Client: The target is a nitroreductase family deazaflavin-dependent oxidoreductase from the Terrabacteria group: MAQIPDDLAAANRKLIGEFRAAGRSLPGRPLLLLTTTGARTGTARTTPMMYVRLDDRLLVIASAAGSPRHPDWYHNLVANPDVTVEVDGEEYRATARPADDRDALFARIEERYPFFTDHQAGVDRRIPVVELIRA

The starting binder is a nanobody: QVQLVESGGGLVQAGGSLRLSCAASGFTLSSGITHWYRQAPGKEREWVAAIYTSGSDTHYADSVKGRFTISRDNAKNTVYLQMNSLKPEDTAVYYCNVLKIGPSGELVEYWGQGTQVTVSS

In silico complex, binder last:
């Protein structure tokens, strides 16, 4: 009763469907879909996520709300950096690359979204910033 | 328990004003992005406004720019939609929506139950 995990999963599937039905853009939402290849299974995995654009770079943040482990989509793109991005009305192939200048990017991201500071403070891992580079 | 409760709807004449409230419990609104949506009878739900976590980063649909203002009071854990210069076309059920990053790294959405706004000519 107090916990309904299936409601969250169902809401997430609905968001993916809504995004695609709207032509891969939902006004007022910094949302993209990232499709990775499952590191263990080899099957496609599509994840809706918030993005940040800085200096024409398209960035996603592997904070997992301050969870102690990297999210699965991060492990997947490390194993296979060829991904598909759905954003701003487009669908395209991209290379996902953990950013070498992560600290500088993260500081700018925290200025815009202060909750990332809380996520980083709550974990020992350094939260990655991943650049999505159109292939 | 996560809950979003909208209030402040009602009947108003064209040209009038209403302020909608979206009060959250079970989480802090500043940890996510709050949206207002509306749905008129027989139409699809449409986005109206968004307020990002900084509180100063606000966005509006073209149909409401200059007339509607979204704001947040962190102390009351409440987001507002100030609606001025209301038109009959603004008649709809207005929904509060919050978008957050989930613990598995996916986005998670919460919706309120809605509040009716009726603008008579």
């Amino acid at each position: 009763m107090a916990q309904i995990p299936d409601d969250l999963a169902a809401a997430n599937r609905k968001l993916i469907g809504e995004f695609r039905a709207a032509g891969r853009s939902l006004p007022g939402r910094p949302l993209l879909l990232l499709t990775t290849t499952g590191a263990r299974t080899g099957t496609a995995r599509t994840t809706p996520m918030m993005y940040v654009r800085l200096d024409d770079r398209l960035l996603v943040i592997a904070s997992a709300a301050g969870s102690p482990r990297h999210p699965d989509w991060y492990h997947n793109l490390v194993a296979n950096p060829d991904v598909t991005v759905e954003v701003d009305g487009e669908e395209y192939r991209a290379t996902a690359r953990p950013a070498d200048d992560r600290d500088a990017l993260f500081a700018r991201i925290e200025e815009r979204y202060p909750f990332f500071t809380d996520h980083q403070a709550g974990v020992d891992r350094r939260i990655p910033v991943v650049e999505l580079i159109r292939a | 328990q996560v809950q979003l409760v909208e209030s402040g709807g009602g009947l108003v004449q064209a040209g009038g004003s209403l302020r909608l409230s979206c009060a959250a419990s079970g989480f802090t609104l500043s940890s996510g992005i709050t949206h207002w949506y509306r749905q008129a009878p027989g139409k699809e739900r449409e986005w109206v406004a968004a307020i990002y976590t900084s509180g100063s980063d606000t966005h509006y649909a073209d149909s409401v720019k200059g007339r509607f203002t979204i704001s947040r009071d962190n102390a009351k854990n409440t987001v507002y939609l100030q609606m001025n210069s209301l038109k009959p076309e603004d008649t709809a059920v207005y929904y509060c929506n919050v978008l957050k990053i989930g613990p598995s790294g996916e986005l998670v959405e919460y919706w309120g139950q809605g509040t009716q706004v009726t603008v008579s000519s």

Where do they meet?

Consultant: The site spans several target loops and neighbouring helices and strands. The binder's His35, Tyr37, Asn97, Leu99 and Glu109 surround target Arg29. CDR2 lies by target Arg112 and Tyr113, while CDR3 sets Ile101 and Leu107 against largely nonpolar surfaces. Numbering is sequential along each chain, with no antibody scheme, and residues are the binder's unless I assign them to the target. All structures and binding effects here are computed predictions, not laboratory measurements.

Client: What does mutating threonine 53 to glycine in CDR2 do?

Consultant: Predicted affinity increases, making this design the baseline. Thr53 only grazes target Arg112, Tyr113 and Pro114, and glycine keeps just a light touch on that proline. Tyr52 loses its hydrogen bond to the target's Gly28 backbone and its packing on target Pro30, so contacts don't explain the gain. Glycine may relieve strain in the loop.

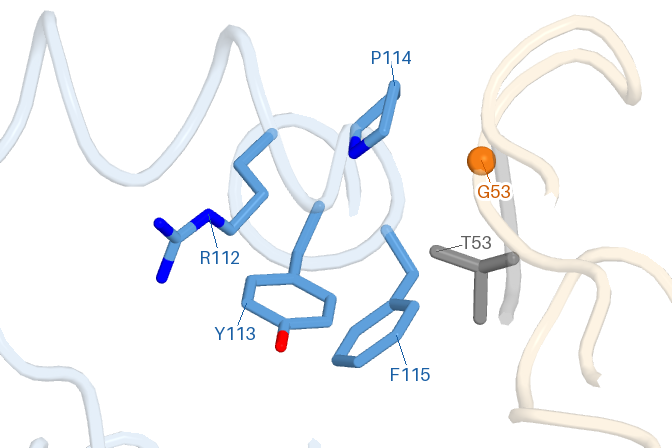
Threonine 53 to glycine near target Arg112, Tyr113 and Pro114, with the old side chain gray, the new one orange and target residues blue. The close-ups each come from a single predicted structure, whose polar contacts are dashed; the text goes by what most predictions agree on, which may be fewer bonds.

Client: And isoleucine 33 to valine in CDR1?

Consultant: It underperforms the baseline in silico. Ile33 rests against target Pro30 and Tyr113, whereas valine, one carbon shorter, reaches only the proline. The extra reach toward the aromatic ring seems useful.

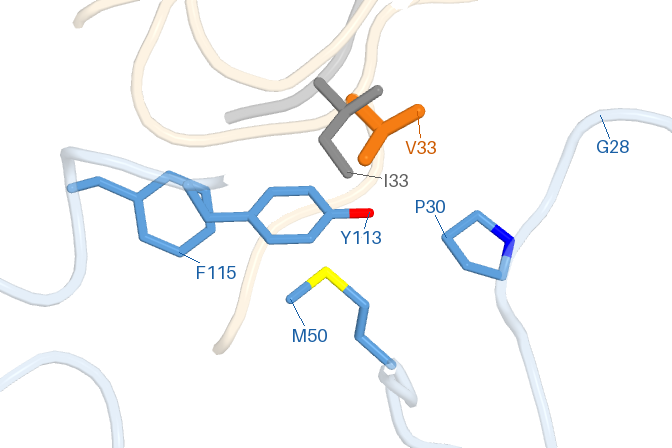
Isoleucine 33 to valine, with target Pro30, Met50 and Tyr113.

Client: What about glycine 105 to valine in CDR3?

Consultant: Predicted affinity decreases. Gly105 lies lightly against target Thr47, Met49, Ala64, Pro71 and Trp73. Valine meets target Leu8 instead, and Pro103 loses its backbone hydrogen bond to target Ser67. A branched side chain probably pushes this stretch of loop out of place.

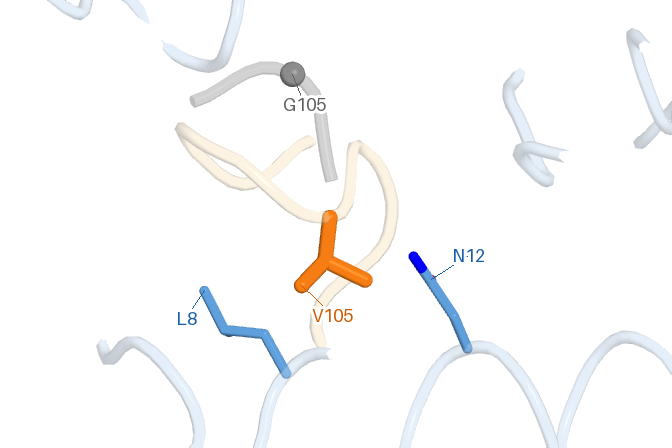
Glycine 105 to valine near target Leu8 and Asn12, with the old binder laid onto the new pose.

Client: How does glycine 53 to phenylalanine fare?

Consultant: It underperforms badly in silico. Gly53 just brushes target Pro114, but with phenylalanine the binder has no reliable placement, so there are no new contacts to interpret. Since glycine also beats threonine, this position may have little room or need a flexible backbone.

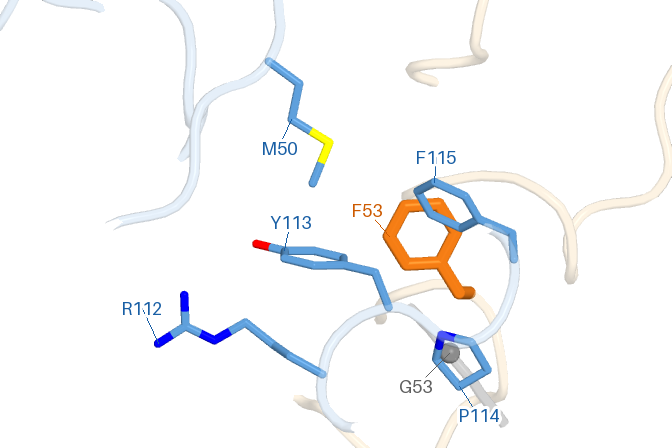
Glycine 53 to phenylalanine, laid onto the earlier design's pose, near target Tyr113, Pro114 and Phe115.

Client: Suppose glycine 32 to tyrosine in CDR1 comes with serine 54 to alanine in CDR2?

Consultant: Together they decrease predicted affinity. Tyr32, like glycine, only skims target Phe115, and position 54 trades a faint contact with target Pro114 for faint ones with target Glu111 and Arg112. Elsewhere, gains include a Ser104 backbone hydrogen bond to target Trp73, but Tyr37 stops packing against target Arg29 and Ile101 leaves target Ala64. Neither mutation can be blamed separately.

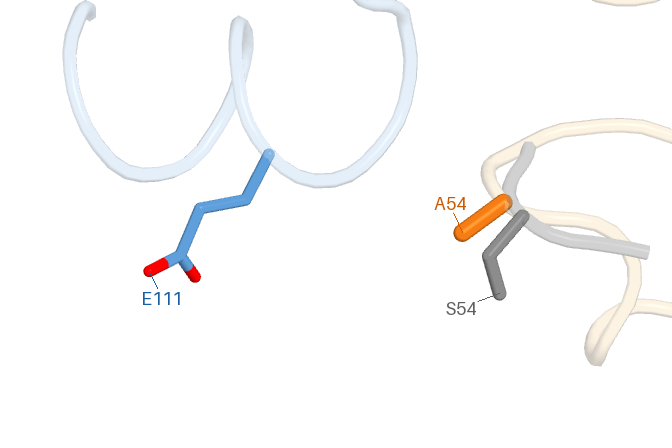
Serine 54 to alanine near target Glu111, with the old binder laid onto the new pose.

Client: And glycine 32 to asparagine alone?

Consultant: That design underperforms in silico. The light touch on target Phe115 disappears and Ile101 again leaves target Ala64, although His35, Ser54 and Asp57 gain packing. Both designs that replace Gly32 disturb Ile101, hinting that a side chain here alters how the loops sit together.

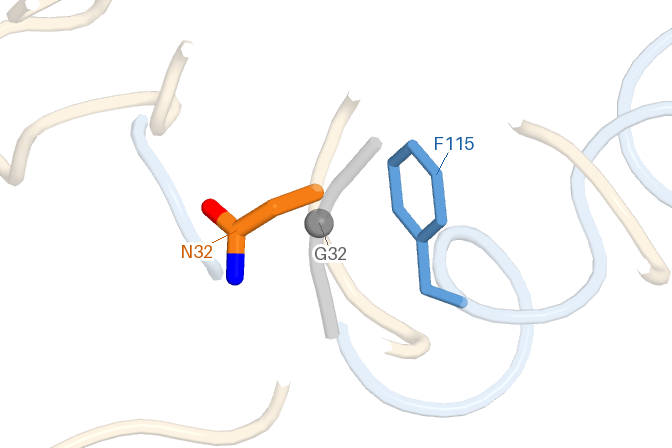
Glycine 32 to asparagine, with target Phe115.

Client: What happens with glutamate 109 to aspartate in CDR3?

Consultant: It outperforms the baseline in silico and is carried forward. Glu109 forms a salt bridge with target Arg29 but also sits near the negatively charged target Glu18. The shorter aspartate keeps the bridge without that close approach. Reduced repulsion plausibly outweighs the loss of Tyr37's packing against target Arg29.

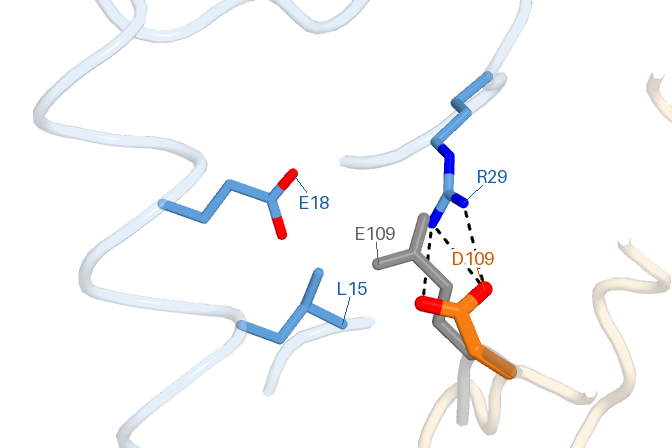
Glutamate 109 to aspartate, with target Leu15, Glu18 and Arg29.

Client: How about isoleucine 101 to valine, also in CDR3?

Consultant: Predicted affinity decreases sharply. Ile101 nestles against target Met50, Ala64 and Phe116, while valine packs only against target Ala65. Backbone hydrogen bonds from Pro103 to target Ser67 and from Gly105 to target Trp73 also vanish. Isoleucine appears to fill a hydrophobic patch and thereby hold the following loop in position.

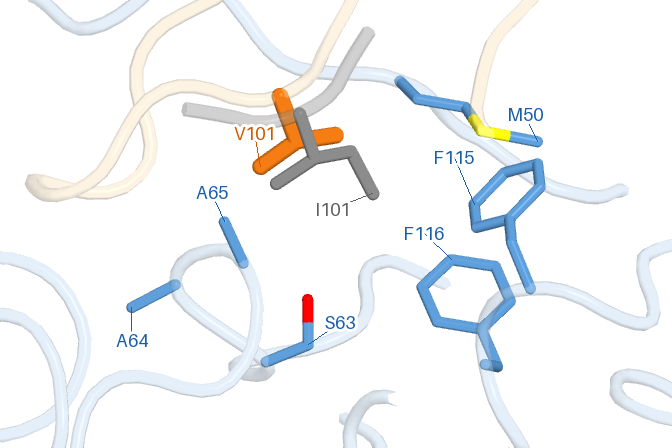
Isoleucine 101 to valine, with target Met50, Ala64, Ala65 and Phe116.

Client: Further along that loop, what does valine 108 to alanine do?

Consultant: The design underperforms in silico. A glancing contact with target Pro5 becomes one with target Leu8. Tyr52 regains its hydrogen bond to target Gly28 and Leu107 gains packing on target Pro48, so the contacts offer no clear explanation. Alanine may simply cover less nonpolar surface.

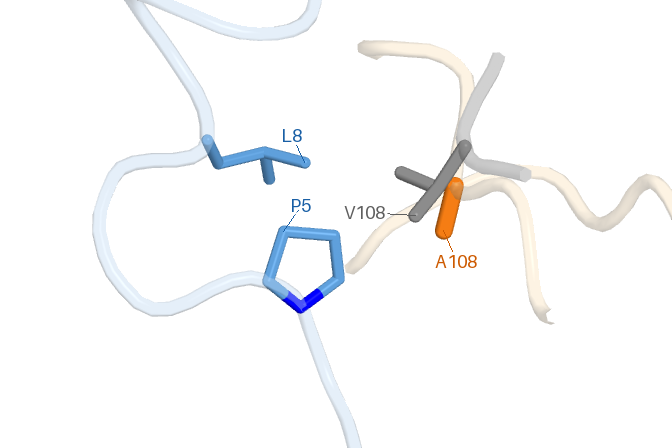
Valine 108 to alanine, with target Pro5 and Leu8.

Client: What if serine 54 to threonine in CDR2 is paired with proline 103 to tyrosine in CDR3?

Consultant: Predicted affinity increases, and both mutations join the baseline. Thr54 packs against target Pro114, which serine only brushes. Tyr103 keeps the backbone hydrogen bond to target Ser67 and adds packing there. Tyr52 recovers its contacts with target Gly28 and Pro30, while Leu107 swaps its backbone bond from target Pro48 to target Asn12 and leaves target Met50. Closer packing by the larger side chains may help, but their contributions can't be separated.

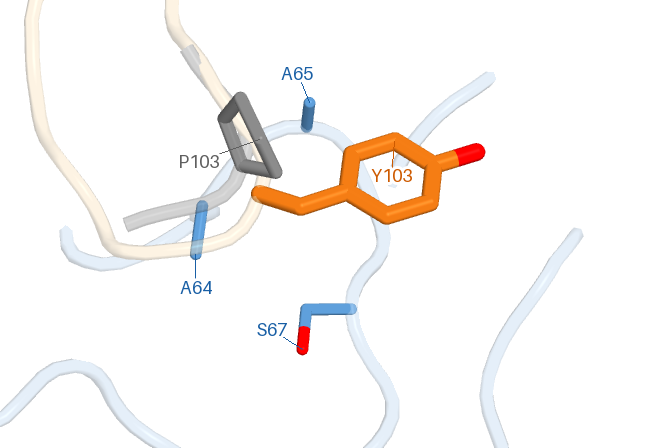
Proline 103 to tyrosine, with target Ala64, Ala65 and Ser67.

Client: And serine 31 to threonine in CDR1?

Consultant: It underperforms by a wide margin in silico. Threonine packs against target Phe115, which serine hardly reaches, but Tyr52 loses its hold on target Gly28 and Pro30, and Glu106 leaves target Leu8. The local gain may come at the expense of the wider fit.

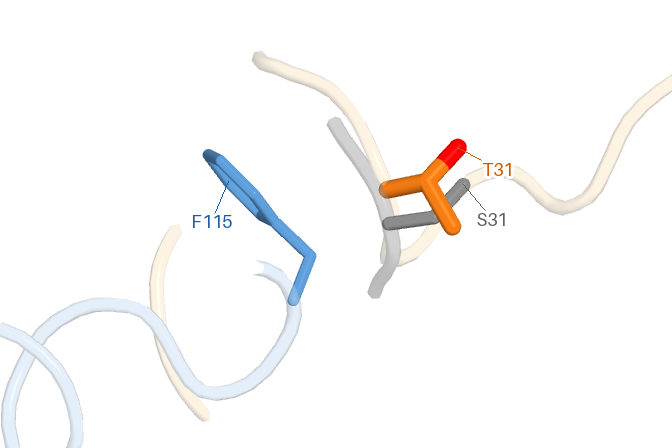
Serine 31 to threonine, with target Phe115.

Client: What comes of valine 108 to aspartate?

Consultant: A large decrease in predicted affinity. In this baseline Val108 leans on target Leu8, whereas aspartate finds no lasting partner. Despite some gains elsewhere, Tyr52 loses target Gly28 and Pro30, Leu107 loses target Leu31, and Asp109 comes near target Glu18. Taken with the alanine result, this suggests that position 108 needs nonpolar bulk and tolerates a negative charge poorly.

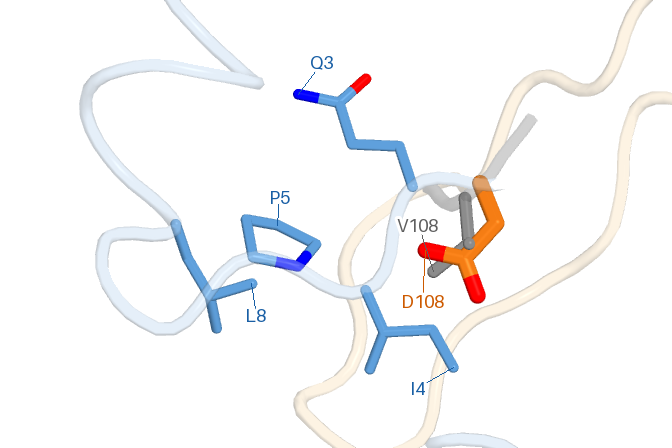
Valine 108 to aspartate, with target Ile4, Pro5 and Leu8.

Client: How does glutamate 106 to tyrosine in CDR3 compare?

Consultant: Predicted affinity is essentially unchanged, so the baseline keeps glutamate. Both side chains lie against target Leu8 and Asn12. Tyrosine adds target Ala9, and Ile101 picks up target Ala65, without net benefit. The charge here seems dispensable, and more contact need not mean a better design.

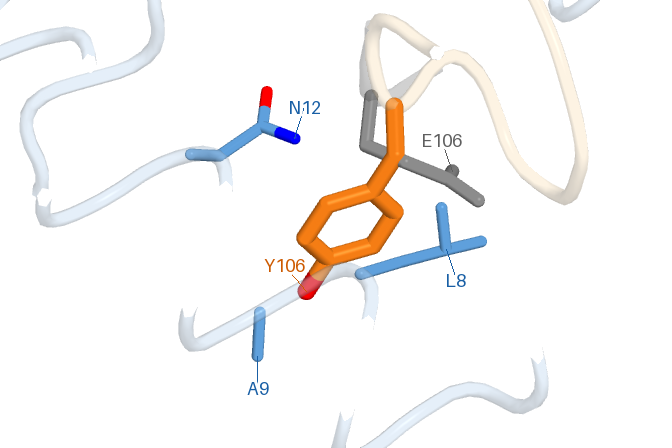
Glutamate 106 to tyrosine, with target Leu8, Ala9 and Asn12.

Client: Back in CDR1, what about serine 31 to glycine?

Consultant: It underperforms in silico. Either residue only grazes target Phe115, but Tyr52 again loses target Gly28 and Pro30, Leu107 rearranges its contacts, and Asp109 approaches target Glu18. With both a larger and a smaller residue falling short, serine may matter for loop shape more than for direct contact.

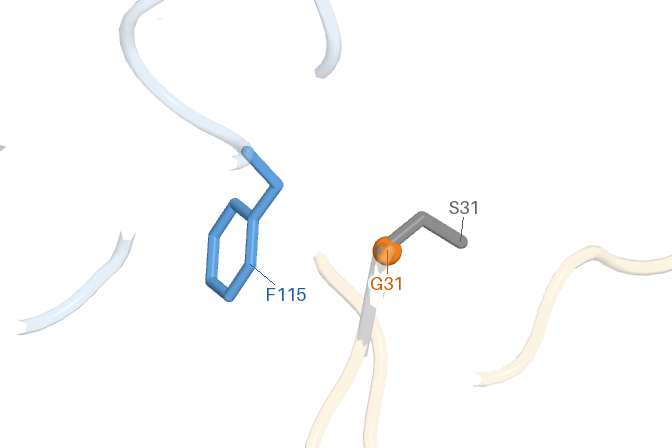
Serine 31 to glycine, with target Phe115.

Client: What do histidine 35 to asparagine in CDR1 and glycine 105 to tryptophan in CDR3 do together?

Consultant: Predicted affinity decreases steeply. His35 hydrogen-bonds to the target's Gly28 backbone and packs against target Arg29, while asparagine scarcely reaches either. Where glycine makes only light contacts, tryptophan presses against target Met50, Ile61, Ala62, Trp73 and Phe116 and bonds to the target's Ile61 backbone. The binder shifts, and hydrogen bonds from Asn97 to target Arg29 and Tyr52 to target Gly28 are lost. Crowding at 105 would fit the valine result, but either mutation could be responsible.

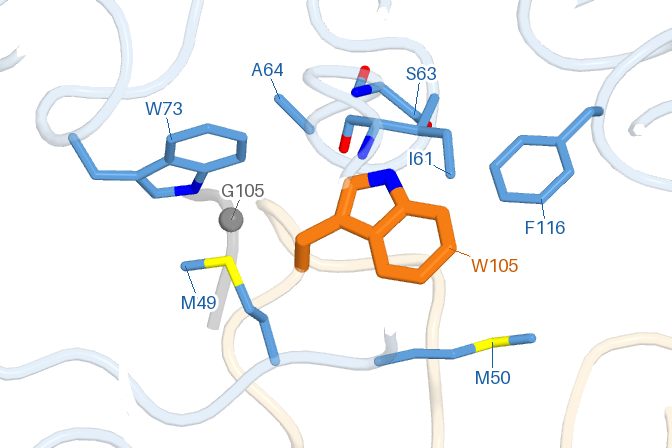
Glycine 105 to tryptophan, with target Met50, Ile61, Trp73 and Phe116.

Client: And aspartate 57 to threonine in CDR2?

Consultant: This design strongly underperforms in silico. Asp57 forms a salt bridge with target Arg112, and neutral threonine makes no stable contact in its place. Losing the charge pair is the likely cause, perhaps compounded by Tyr52 letting go of target Gly28 and Pro30.

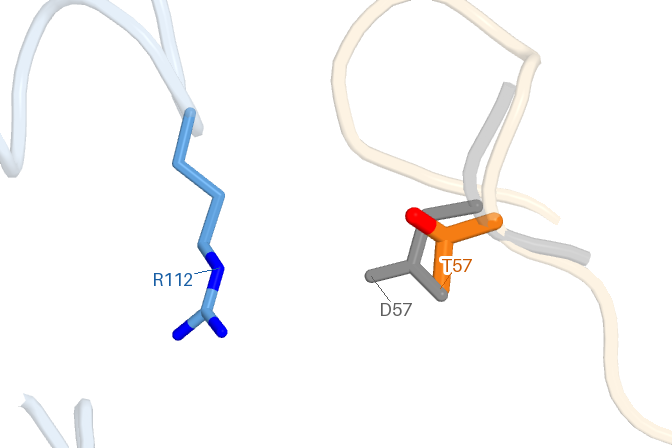
Aspartate 57 to threonine, with target Arg112.

Client: What does glycine 55 to proline do in the same loop?

Consultant: It outperforms in silico and becomes the baseline. Neither residue makes sustained contact with the target, so the effect is presumably indirect. Neighbouring Thr54 gains packing against target Arg112, while Glu106 leaves target Leu8 and Leu107 loses its backbone bond to target Asn12. Proline restricts the backbone and may steady CDR2 in a suitable shape.

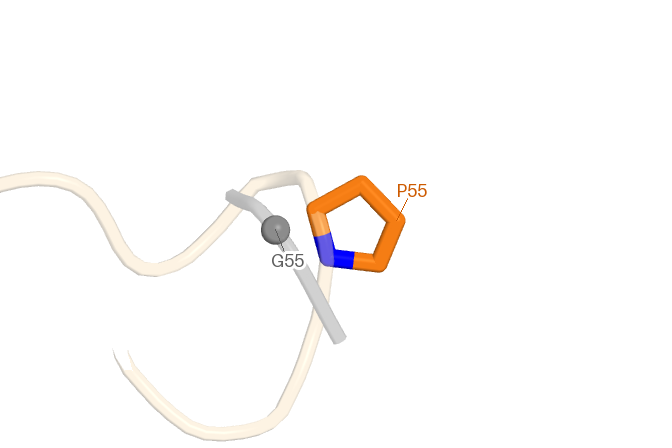
Glycine 55 to proline, with no target residue close enough to be drawn.

Client: Which design is best overall?

Consultant: The one combining threonine 53 to glycine, serine 54 to threonine, glycine 55 to proline, proline 103 to tyrosine and glutamate 109 to aspartate. It far outperforms the starting nanobody in silico, and its interface is predicted with confidence.

Its sequence is: QVQLVESGGGLVQAGGSLRLSCAASGFTLSSGITHWYRQAPGKEREWVAAIYGTPSDTHYADSVKGRFTISRDNAKNTVYLQMNSLKPEDTAVYYCNVLKIGYSGELVDYWGQGTQVTVSS

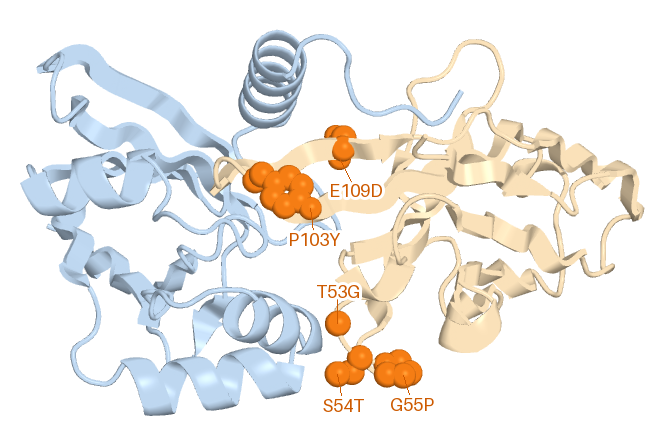
The whole final complex, with the target pale blue, the binder pale orange and side chains that differ from the start as orange spheres.

Client: So what does this target want from a binder?

Consultant: The predictions favor surrounding target Arg29, with hydrogen bonds from Tyr37 and Asn97, packing from His35 and Leu99, and a short acidic side chain at 109 that stays clear of target Glu18. They favor isoleucine's reach at 33 and especially 101, and nonpolar valine at 108. Leu107 and Tyr52 also carry the modelled interface, though neither is varied.

In CDR2 they favor glycine at 53, proline at 55 and aspartate at 57, although the salt bridge to target Arg112 is not seen in the final model. Thr54 and Tyr103 are supported only as a pair, and position 106 accepts glutamate or tyrosine.

The predictions argue against bulk at 53 and 105, replacing Ser31 or Gly32, shortening the two isoleucines, and placing a negative charge at 108. They also warn against pursuing one new contact when it unsettles the fit elsewhere.